Biochemist: The target is an HPr domain-containing protein from unclassified Caudoviricetes, possibly just one domain of it: MTKYKIHFHTPEEVKAFVEFASQQNYDIDISLNHYTIDAKSIMGIFSLDLSKELIITFHCSDEEAKEFYENFQKLLDN

The starting binder is a nanobody: QVQLQESGGGLVQAGGSLRLSCAASGSTISNDAVGWYRQAPGKEREFVAAINSNGMTLYADSVKGRFTISRDNAKNTVYLQMNSLKPEDTAVYYCAVNRLGGKPKLYWGQGTQVTVSS

Structure prediction before any mutation:
Amino acid sequence: MTKYKIHFHTPEEVKAFVEFASQQNYDIDISLNHYTIDAKSIMGIFSLDLSKELIITFHCSDEEAKEFYENFQKLLDN
Amino acid sequence: QVQLQESGGGLVQAGGSLRLSCAASGSTISNDAVGWYRQAPGKEREFVAAINSNGMTLYADSVKGRFTISRDNAKNTVYLQMNSLKPEDTAVYYCAVNRLGGKPKLYWGQGTQVTVSS
């Protein structure tokens, strides 16, 4: 399991993240404090306090997690 | 146990407006994310709009600019104002609430039919 930090600044970033996460075969979780939700659920993410930095947990290899994170950052830059 | 009841659906001509209501009972939803989904015959249920407890809103591209989600916490109710309706908006509209707790769970209403005639 590999963990990364993320901060969603706009609703469009949330939408893009969920769309990208939903294309993956592996499970992805997002956590804030003791709450953990399915990152493929737009309503789950929207329930968290998005003003805070969140933790993404990837249930895949470290290489797959790094590829996801880098590709998602590229999507946000455009 | 939260229960959701949609209302306000009906038959409307293209270009018209409807306001859907989602009234919650059994529990207060003011601290929850609430959303609207829709399902047309033969299609998968698709996301329409959501509002979180802080008032942040999100819309599907197909409805952005035409639909407005809002909440009235005093009435424990969420609304979907639908303007400039098109035949492709025809669907059963469901409200949903996501409850945080030990196990986050999505709760659904029974749906309200919206039919837009050309």

How does it sit?

Structural biologist: All structures and outcomes here are a model's predictions, plausible but never measured. Numbering is sequential along each chain, not an antibody scheme. The binder's Ala33, Ala50, Asn52, Met56 and Leu58 surround target Phe46. Framework Tyr37 and Phe47 meet target Met43 and Ile42, while CDR3 covers target Tyr35, Ile37, Met43 and Ser47. Binder Asp61 and Lys64 form salt bridges with target Lys15 and Glu12.

Biochemist: The first trial edits binder Met56 to Trp, in CDR2. What happens?

Structural biologist: Met56 touches target Pro11 and Phe46. The edit is predicted to boost binding and becomes the running best. Trp keeps both contacts and adds target His9, Thr10 and Leu50, probably because its broad ring covers more surface. Binder Tyr59 also gains a backbone hydrogen bond to target Lys15.

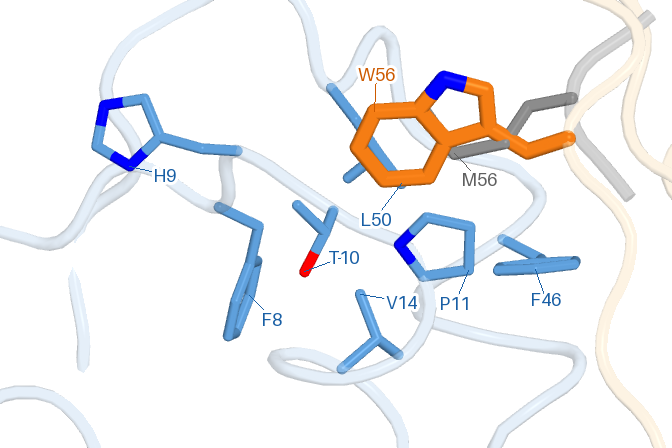
Met56 to Trp, with the old side chain gray, the new one orange and target residues, including Pro11 and Phe46, blue. The close-ups each come from a single predicted structure, whose polar contacts are dashed; the description keeps to bonds found in a majority of the models.

Biochemist: What about Ala33 to Asn in CDR1, with Pro104 to Ile in CDR3?

Structural biologist: Ala33 lies against target Phe46 and Ser47, and Pro104 against Ile37. Predicted binding is greatly reduced. Asn adds a hydrogen bond to target Met43's backbone and Ile retains Ile37, but binder Tyr59 loses its bond. Burying a polar amide or freeing the loop could be responsible.

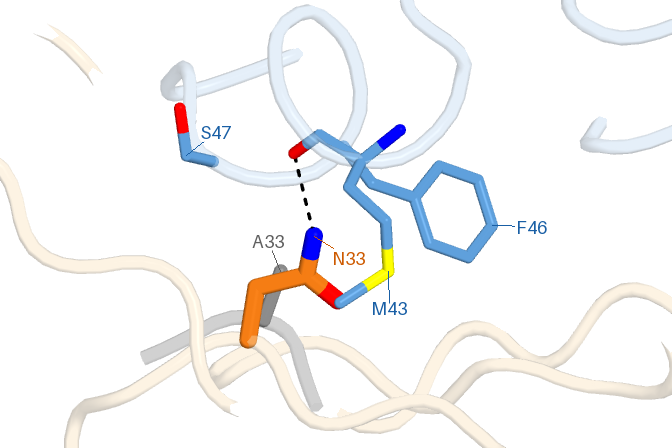
Ala33 to Asn, beside target Met43, Phe46 and Ser47.

Biochemist: And Val34 to Thr with Leu100 to Ile?

Structural biologist: Val34 grazes target Met43, while Leu100, in CDR3, meets Tyr35 and Ser47. The pair is predicted to be damaging. Those contacts persist, but binder Asn98 loses its hydrogen bond to target Ser47 and binder Pro104 leaves Ile37, suggesting a shift in CDR3.

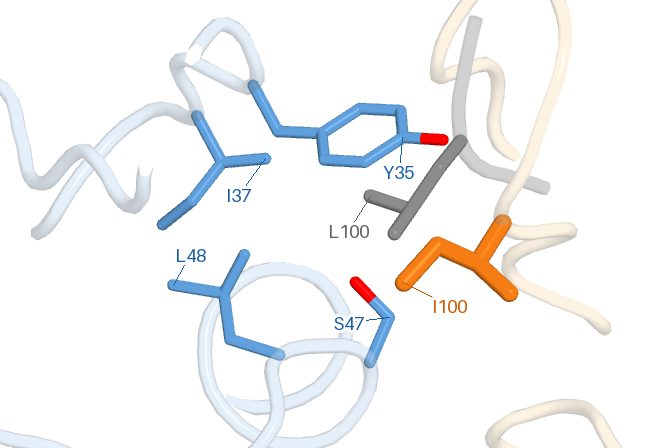
Leu100 to Ile, near target Tyr35 and Ser47.

Biochemist: How do Asn52 to Leu and Trp56 to Tyr fare?

Structural biologist: Both original CDR2 residues touch target Phe46, with Trp also covering the Pro11 patch. The edits are predicted to diminish binding sharply. Leu reaches Pro11 and Phe46, but Tyr holds only Pro11, and the salt bridge to target Glu12 disappears. The binder seems to settle differently.

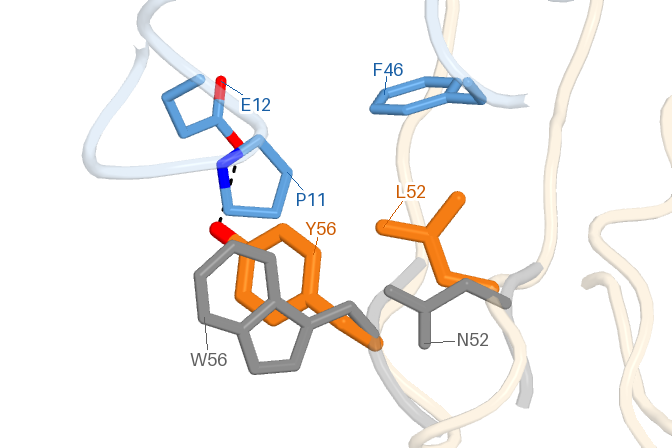
Trp56 to Tyr and Asn52 to Leu near target Pro11, Glu12 and Phe46, with the old binder overlaid on the new pose.

Biochemist: What of Trp56 to Asn with Leu58 to Met?

Structural biologist: Trp56 covers that same patch, and Leu58 touches target Pro11, Lys15 and Phe46. Predicted binding is much reduced. Met adds target Val14 and Ile42, but Asn merely brushes Phe46, so the lost ring surface may outweigh the gain.

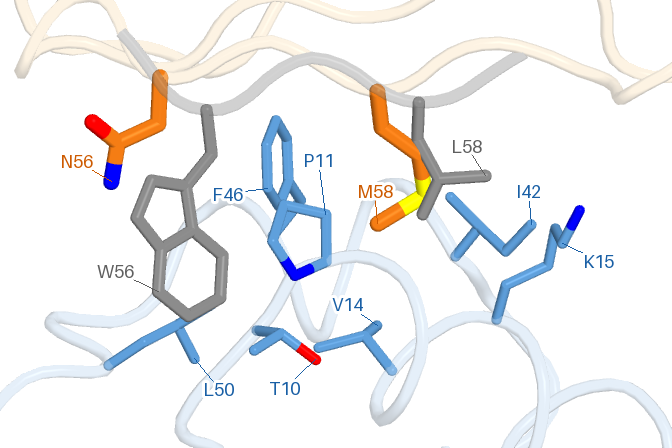
Leu58 to Met and Trp56 to Asn, near target Pro11, Val14, Ile42 and Phe46.

Biochemist: Ser53 to Ala, in CDR2?

Structural biologist: Ser53 has no lasting target contact. The edit is predicted to be tolerated, without displacing the running best. Ala makes no contact either, so the hydroxyl appears dispensable.

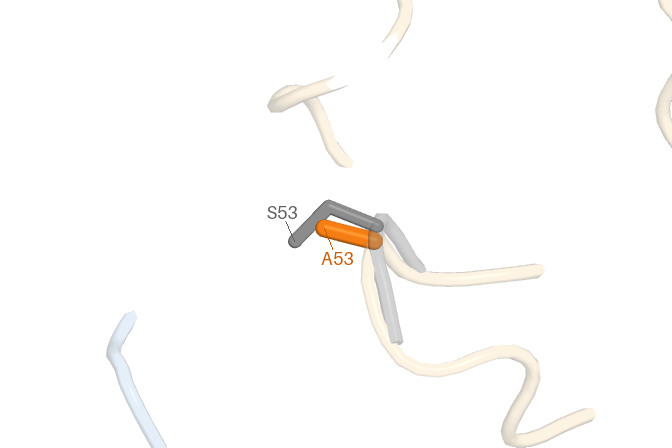
Ser53 to Ala, with no target residue close enough to draw.

Biochemist: Asn52 to Met, together with Leu106 to Phe in CDR3?

Structural biologist: Asn52 rests on target Phe46, and Leu106 on Met43. This trial is predicted to diminish binding. Both contacts survive and Met52 adds target Leu50, but binder Trp56 loses Phe46 and Tyr59 loses its bond. The longer Met may crowd the tryptophan.

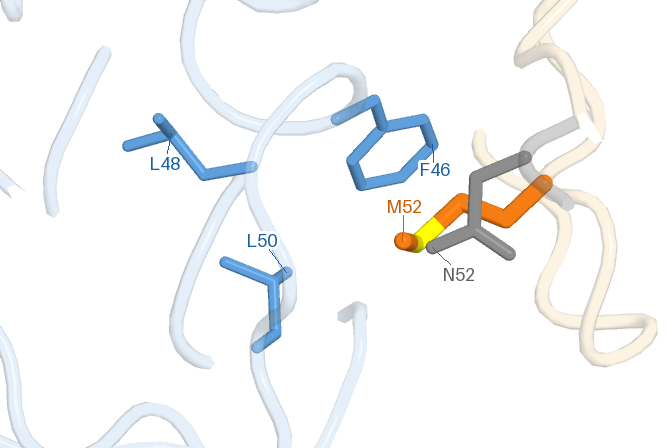
Asn52 to Met, beside target Phe46, Leu48 and Leu50.

Biochemist: What does Gly55 to Leu do?

Structural biologist: This CDR2 glycine makes no stable contact. Predicted binding is unchanged, and the running best stays. Leu finds no partner, presumably lying outside the interface.

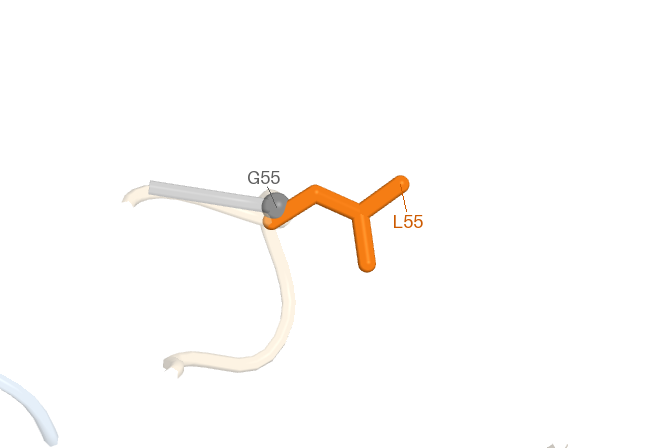
Gly55 to Leu, with no target residue within drawing range.

Biochemist: And Trp56 to Leu with Asn98 to Glu?

Structural biologist: Trp56 spans target His9, Thr10, Pro11, Phe46 and Leu50; Asn98, in CDR3, touches Met43 and hydrogen-bonds to Ser47. The combination is predicted to be damaging. Leu keeps only Pro11 and Phe46, while Glu meets target Met43, Gly44 and Ser47 without that bond. Lost coverage or a partly buried charge could explain it.

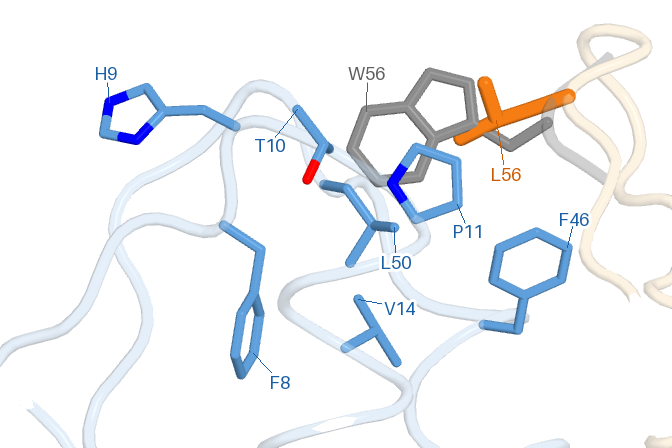
Trp56 to Leu, near target His9, Pro11, Phe46 and Leu50.

Biochemist: How about Asn98 to Ala with Gly102 to Pro?

Structural biologist: Asn98 has those Met43 and Ser47 contacts, while Gly102, also in CDR3, has no steady partner. Predicted binding is improved, and both edits join the running best. Ala keeps target Met43 without the hydrogen bond, and binder Trp56 gains target Phe8. A methyl may suit the greasy methionine, or proline may stiffen the loop; the trial cannot separate them.

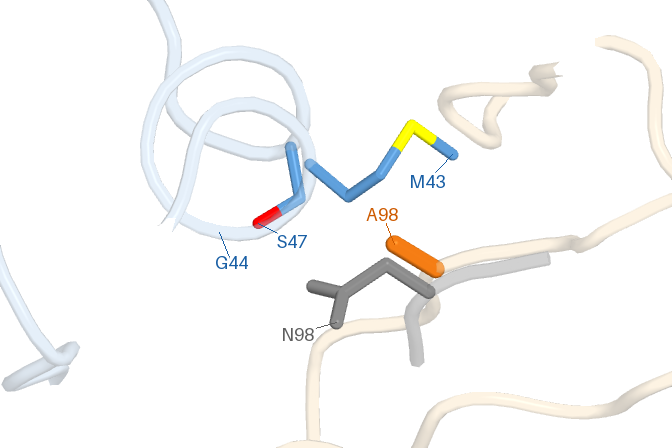
Asn98 to Ala, beside target Met43, Gly44 and Ser47.

Biochemist: Ile51 to Leu and Asn52 to Ile, both in CDR2?

Structural biologist: Ile51 skims target Phe46, and Asn52 sits against it. The pair is predicted to be severely damaging. Ile52 holds Phe46 and Leu51 has no steady contact, while binder Trp56 loses target Phe8 and Phe46, and binder Leu106 loses Met43. Again, a hydrophobic replacement at 52 may disturb the tryptophan.

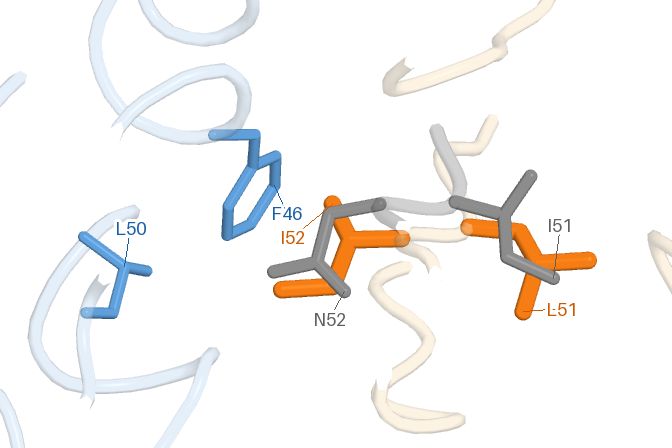
Asn52 to Ile and Ile51 to Leu, near target Phe46 and Leu50.

Biochemist: What follows from Trp56 to Met with Ala98 to Phe?

Structural biologist: Trp56 now covers target Phe8 through Pro11, Phe46 and Leu50; Ala98 touches Met43. Predicted binding is reduced. Phe98 adds target Ile37, Gly44 and Ser47, but Met56 retains only Pro11 and Phe46. The extra CDR3 contacts apparently cannot replace the tryptophan's.

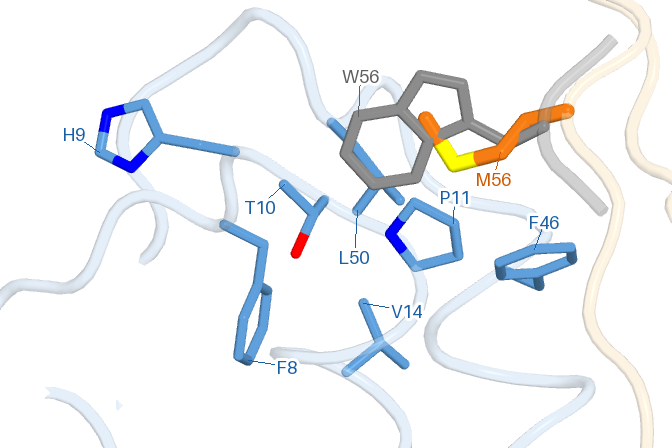
Trp56 to Met, near target Phe8, Pro11, Phe46 and Leu50.

Biochemist: Gly35 to Ala in CDR1, with Thr57 to Asn in CDR2?

Structural biologist: Gly35 grazes target Met43, and Thr57 grazes Pro11 and Phe46. Together the edits are predicted to diminish binding greatly. Ala now rests on Met43, and Asn brushes only Pro11. These small contact changes do not explain the drop.

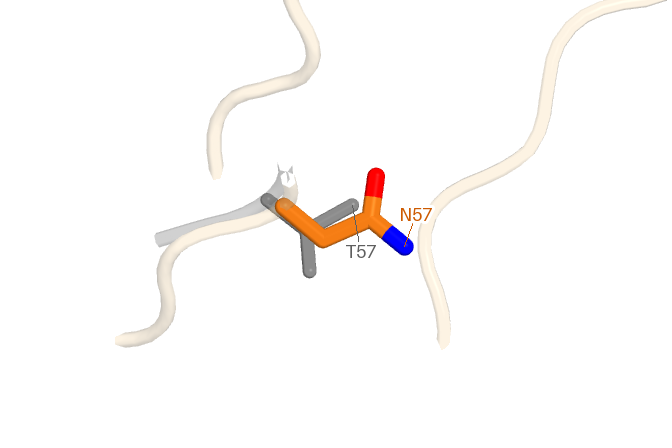
Thr57 to Asn, with no target residue near enough to show.

Biochemist: And Leu58 to Val with Lys105 to Arg?

Structural biologist: Leu58 touches target Pro11, Lys15, Ile42 and Phe46; Lys105, in CDR3, has no regular partner. The pair is predicted to be advantageous and enters the running best. Val keeps all but Lys15, and Arg stays unengaged. Binder Trp56 gains target Val14, while target Tyr35 gains a backbone hydrogen bond with binder Gly101 and contact with Pro104. The salt bridge to target Glu12 goes. Shorter Val may allow closer seating, though neither edit is isolated.

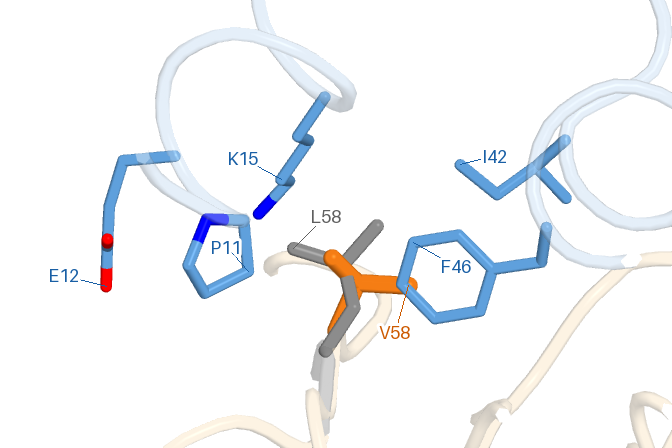
Leu58 to Val, among target Pro11, Lys15, Ile42 and Phe46.

Biochemist: What does Trp56 to Met do alone?

Structural biologist: Trp56 reaches target Phe8 through Pro11, Val14, Phe46 and Leu50. The edit is predicted to be damaging. Met holds just Pro11 and Phe46, and the new contacts with target Tyr35 vanish, although the Glu12 salt bridge returns. This points to the ring's coverage mattering more than that bridge.

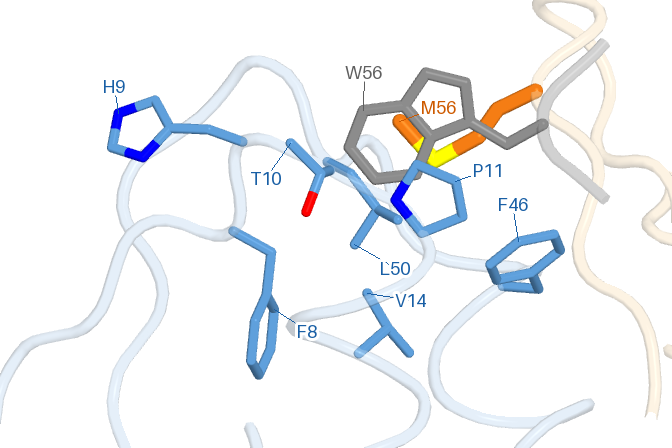
Trp56 to Met, beside target Phe8, Pro11, Val14 and Phe46.

Biochemist: And Trp56 to Leu alone?

Structural biologist: Trp starts with the same contacts, and predicted binding is sharply reduced. Leu shows the same losses and gains as Met, so hydrophobicity alone seems insufficient. The contacts do not reveal why this penalty is larger.

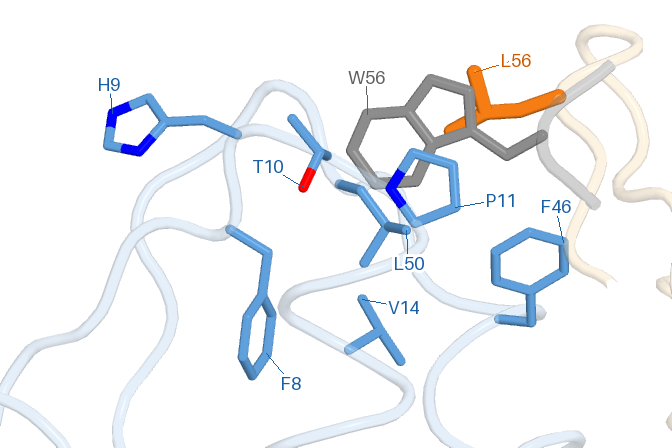
Trp56 to Leu, beside target Phe8, Pro11, Val14 and Phe46.

Biochemist: Val34 to Leu with Thr57 to Val?

Structural biologist: Val34 lightly touches target Met43, as Thr57 does Pro11 and Phe46. The edits are predicted to be tolerated but are not kept. Both contacts remain glancing, perhaps explaining the indifference, although CDR3 loses some contact with target Tyr35 and Ser47.

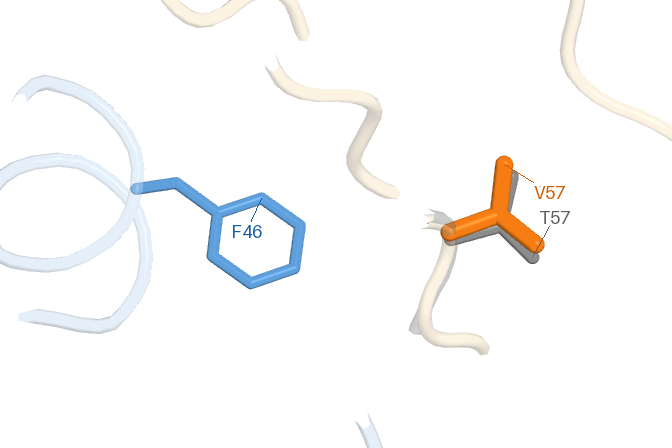
Thr57 to Val, near target Phe46.

Biochemist: What about Ala98 to Gly with Gly101 to Asn?

Structural biologist: Ala98 meets target Met43, and Gly101's backbone bonds to Tyr35. Predicted binding is essentially unchanged, so the running best stands. Gly98 gives up Met43 for a backbone hydrogen bond to target Ser47, while Asn101 only skims Tyr35. Gains and losses may cancel.

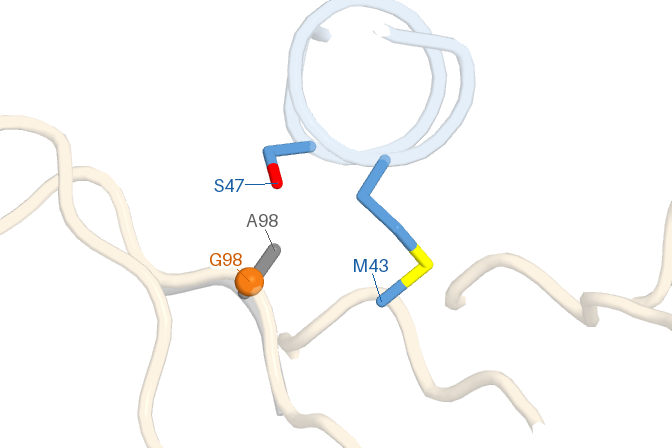
Ala98 to Gly, beside target Met43 and Ser47.

Biochemist: And Val58 to Gln with Leu100 to Ile?

Structural biologist: Val58 contacts target Pro11, Ile42 and Phe46; Leu100 contacts Tyr35, Ser47 and Leu48. This is predicted to diminish binding. Gln trades Pro11 for target Lys15, and Ile loses Ser47. Binder Trp56 leaves Phe46, and binder Tyr59 and Gly101 lose their hydrogen bonds. Polar Gln may fit poorly, or Ile's branching may shift CDR3.

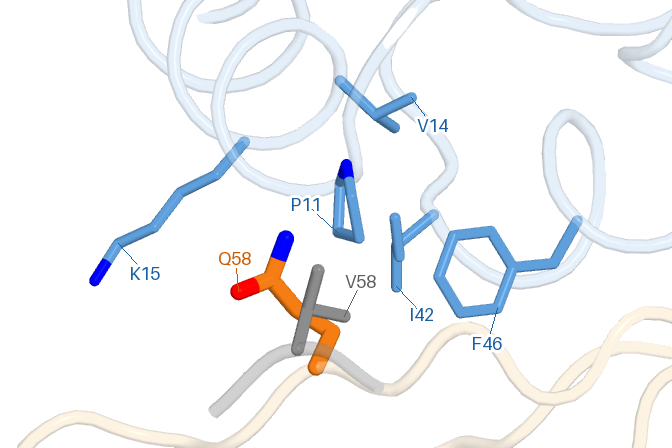
Val58 to Gln, among target Pro11, Lys15, Ile42 and Phe46.

Biochemist: Which design is best overall?

Structural biologist: The one carrying Met56 to Trp, Leu58 to Val, Asn98 to Ala, Gly102 to Pro and Lys105 to Arg. Its predicted binding is greatly improved over the start, with a confidently modelled interface: QVQLQESGGGLVQAGGSLRLSCAASGSTISNDAVGWYRQAPGKEREFVAAINSNGWTVYADSVKGRFTISRDNAKNTVYLQMNSLKPEDTAVYYCAVARLGPKPRLYWGQGTQVTVSS

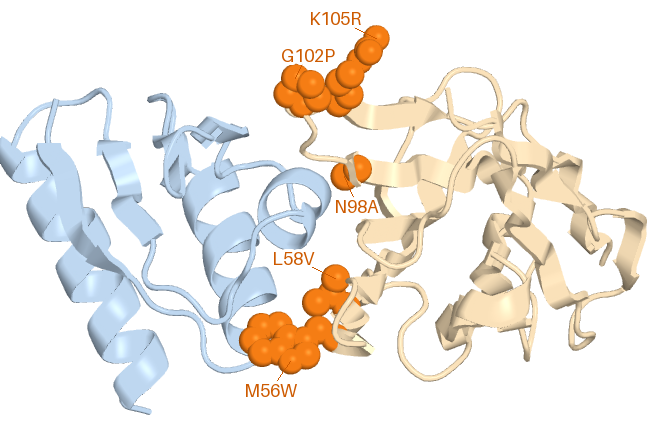
The whole final complex, target pale blue and binder pale orange, with side chains that differ from the start as orange spheres.

Biochemist: So what does this target want from a binder?

Structural biologist: The predictions favor close, largely hydrophobic coverage of target Pro11, Ile42, Met43 and Phe46. The clearest preference is the broad ring of Trp at binder position 56. Compact Val58 and a small residue at 98 also fit, though that evidence comes from paired edits. Binder Ala33, Ala50 and Asn52 enclose target Phe46; binder Tyr37, Phe47 and Leu106 cover target Ile42 and Met43; and binder Leu100, Gly101 and Pro104 hold target Tyr35. Binder Asp61 and the Tyr59 backbone give target Lys15 polar partners.

The predictions argue against shrinking Trp56 and, less certainly because the edits are paired, against hydrophobic replacements at 52, longer side chains at 58, Asn at 33 and Ile at 100. They favor preserving the fit across the whole interface over adding contacts at any one residue.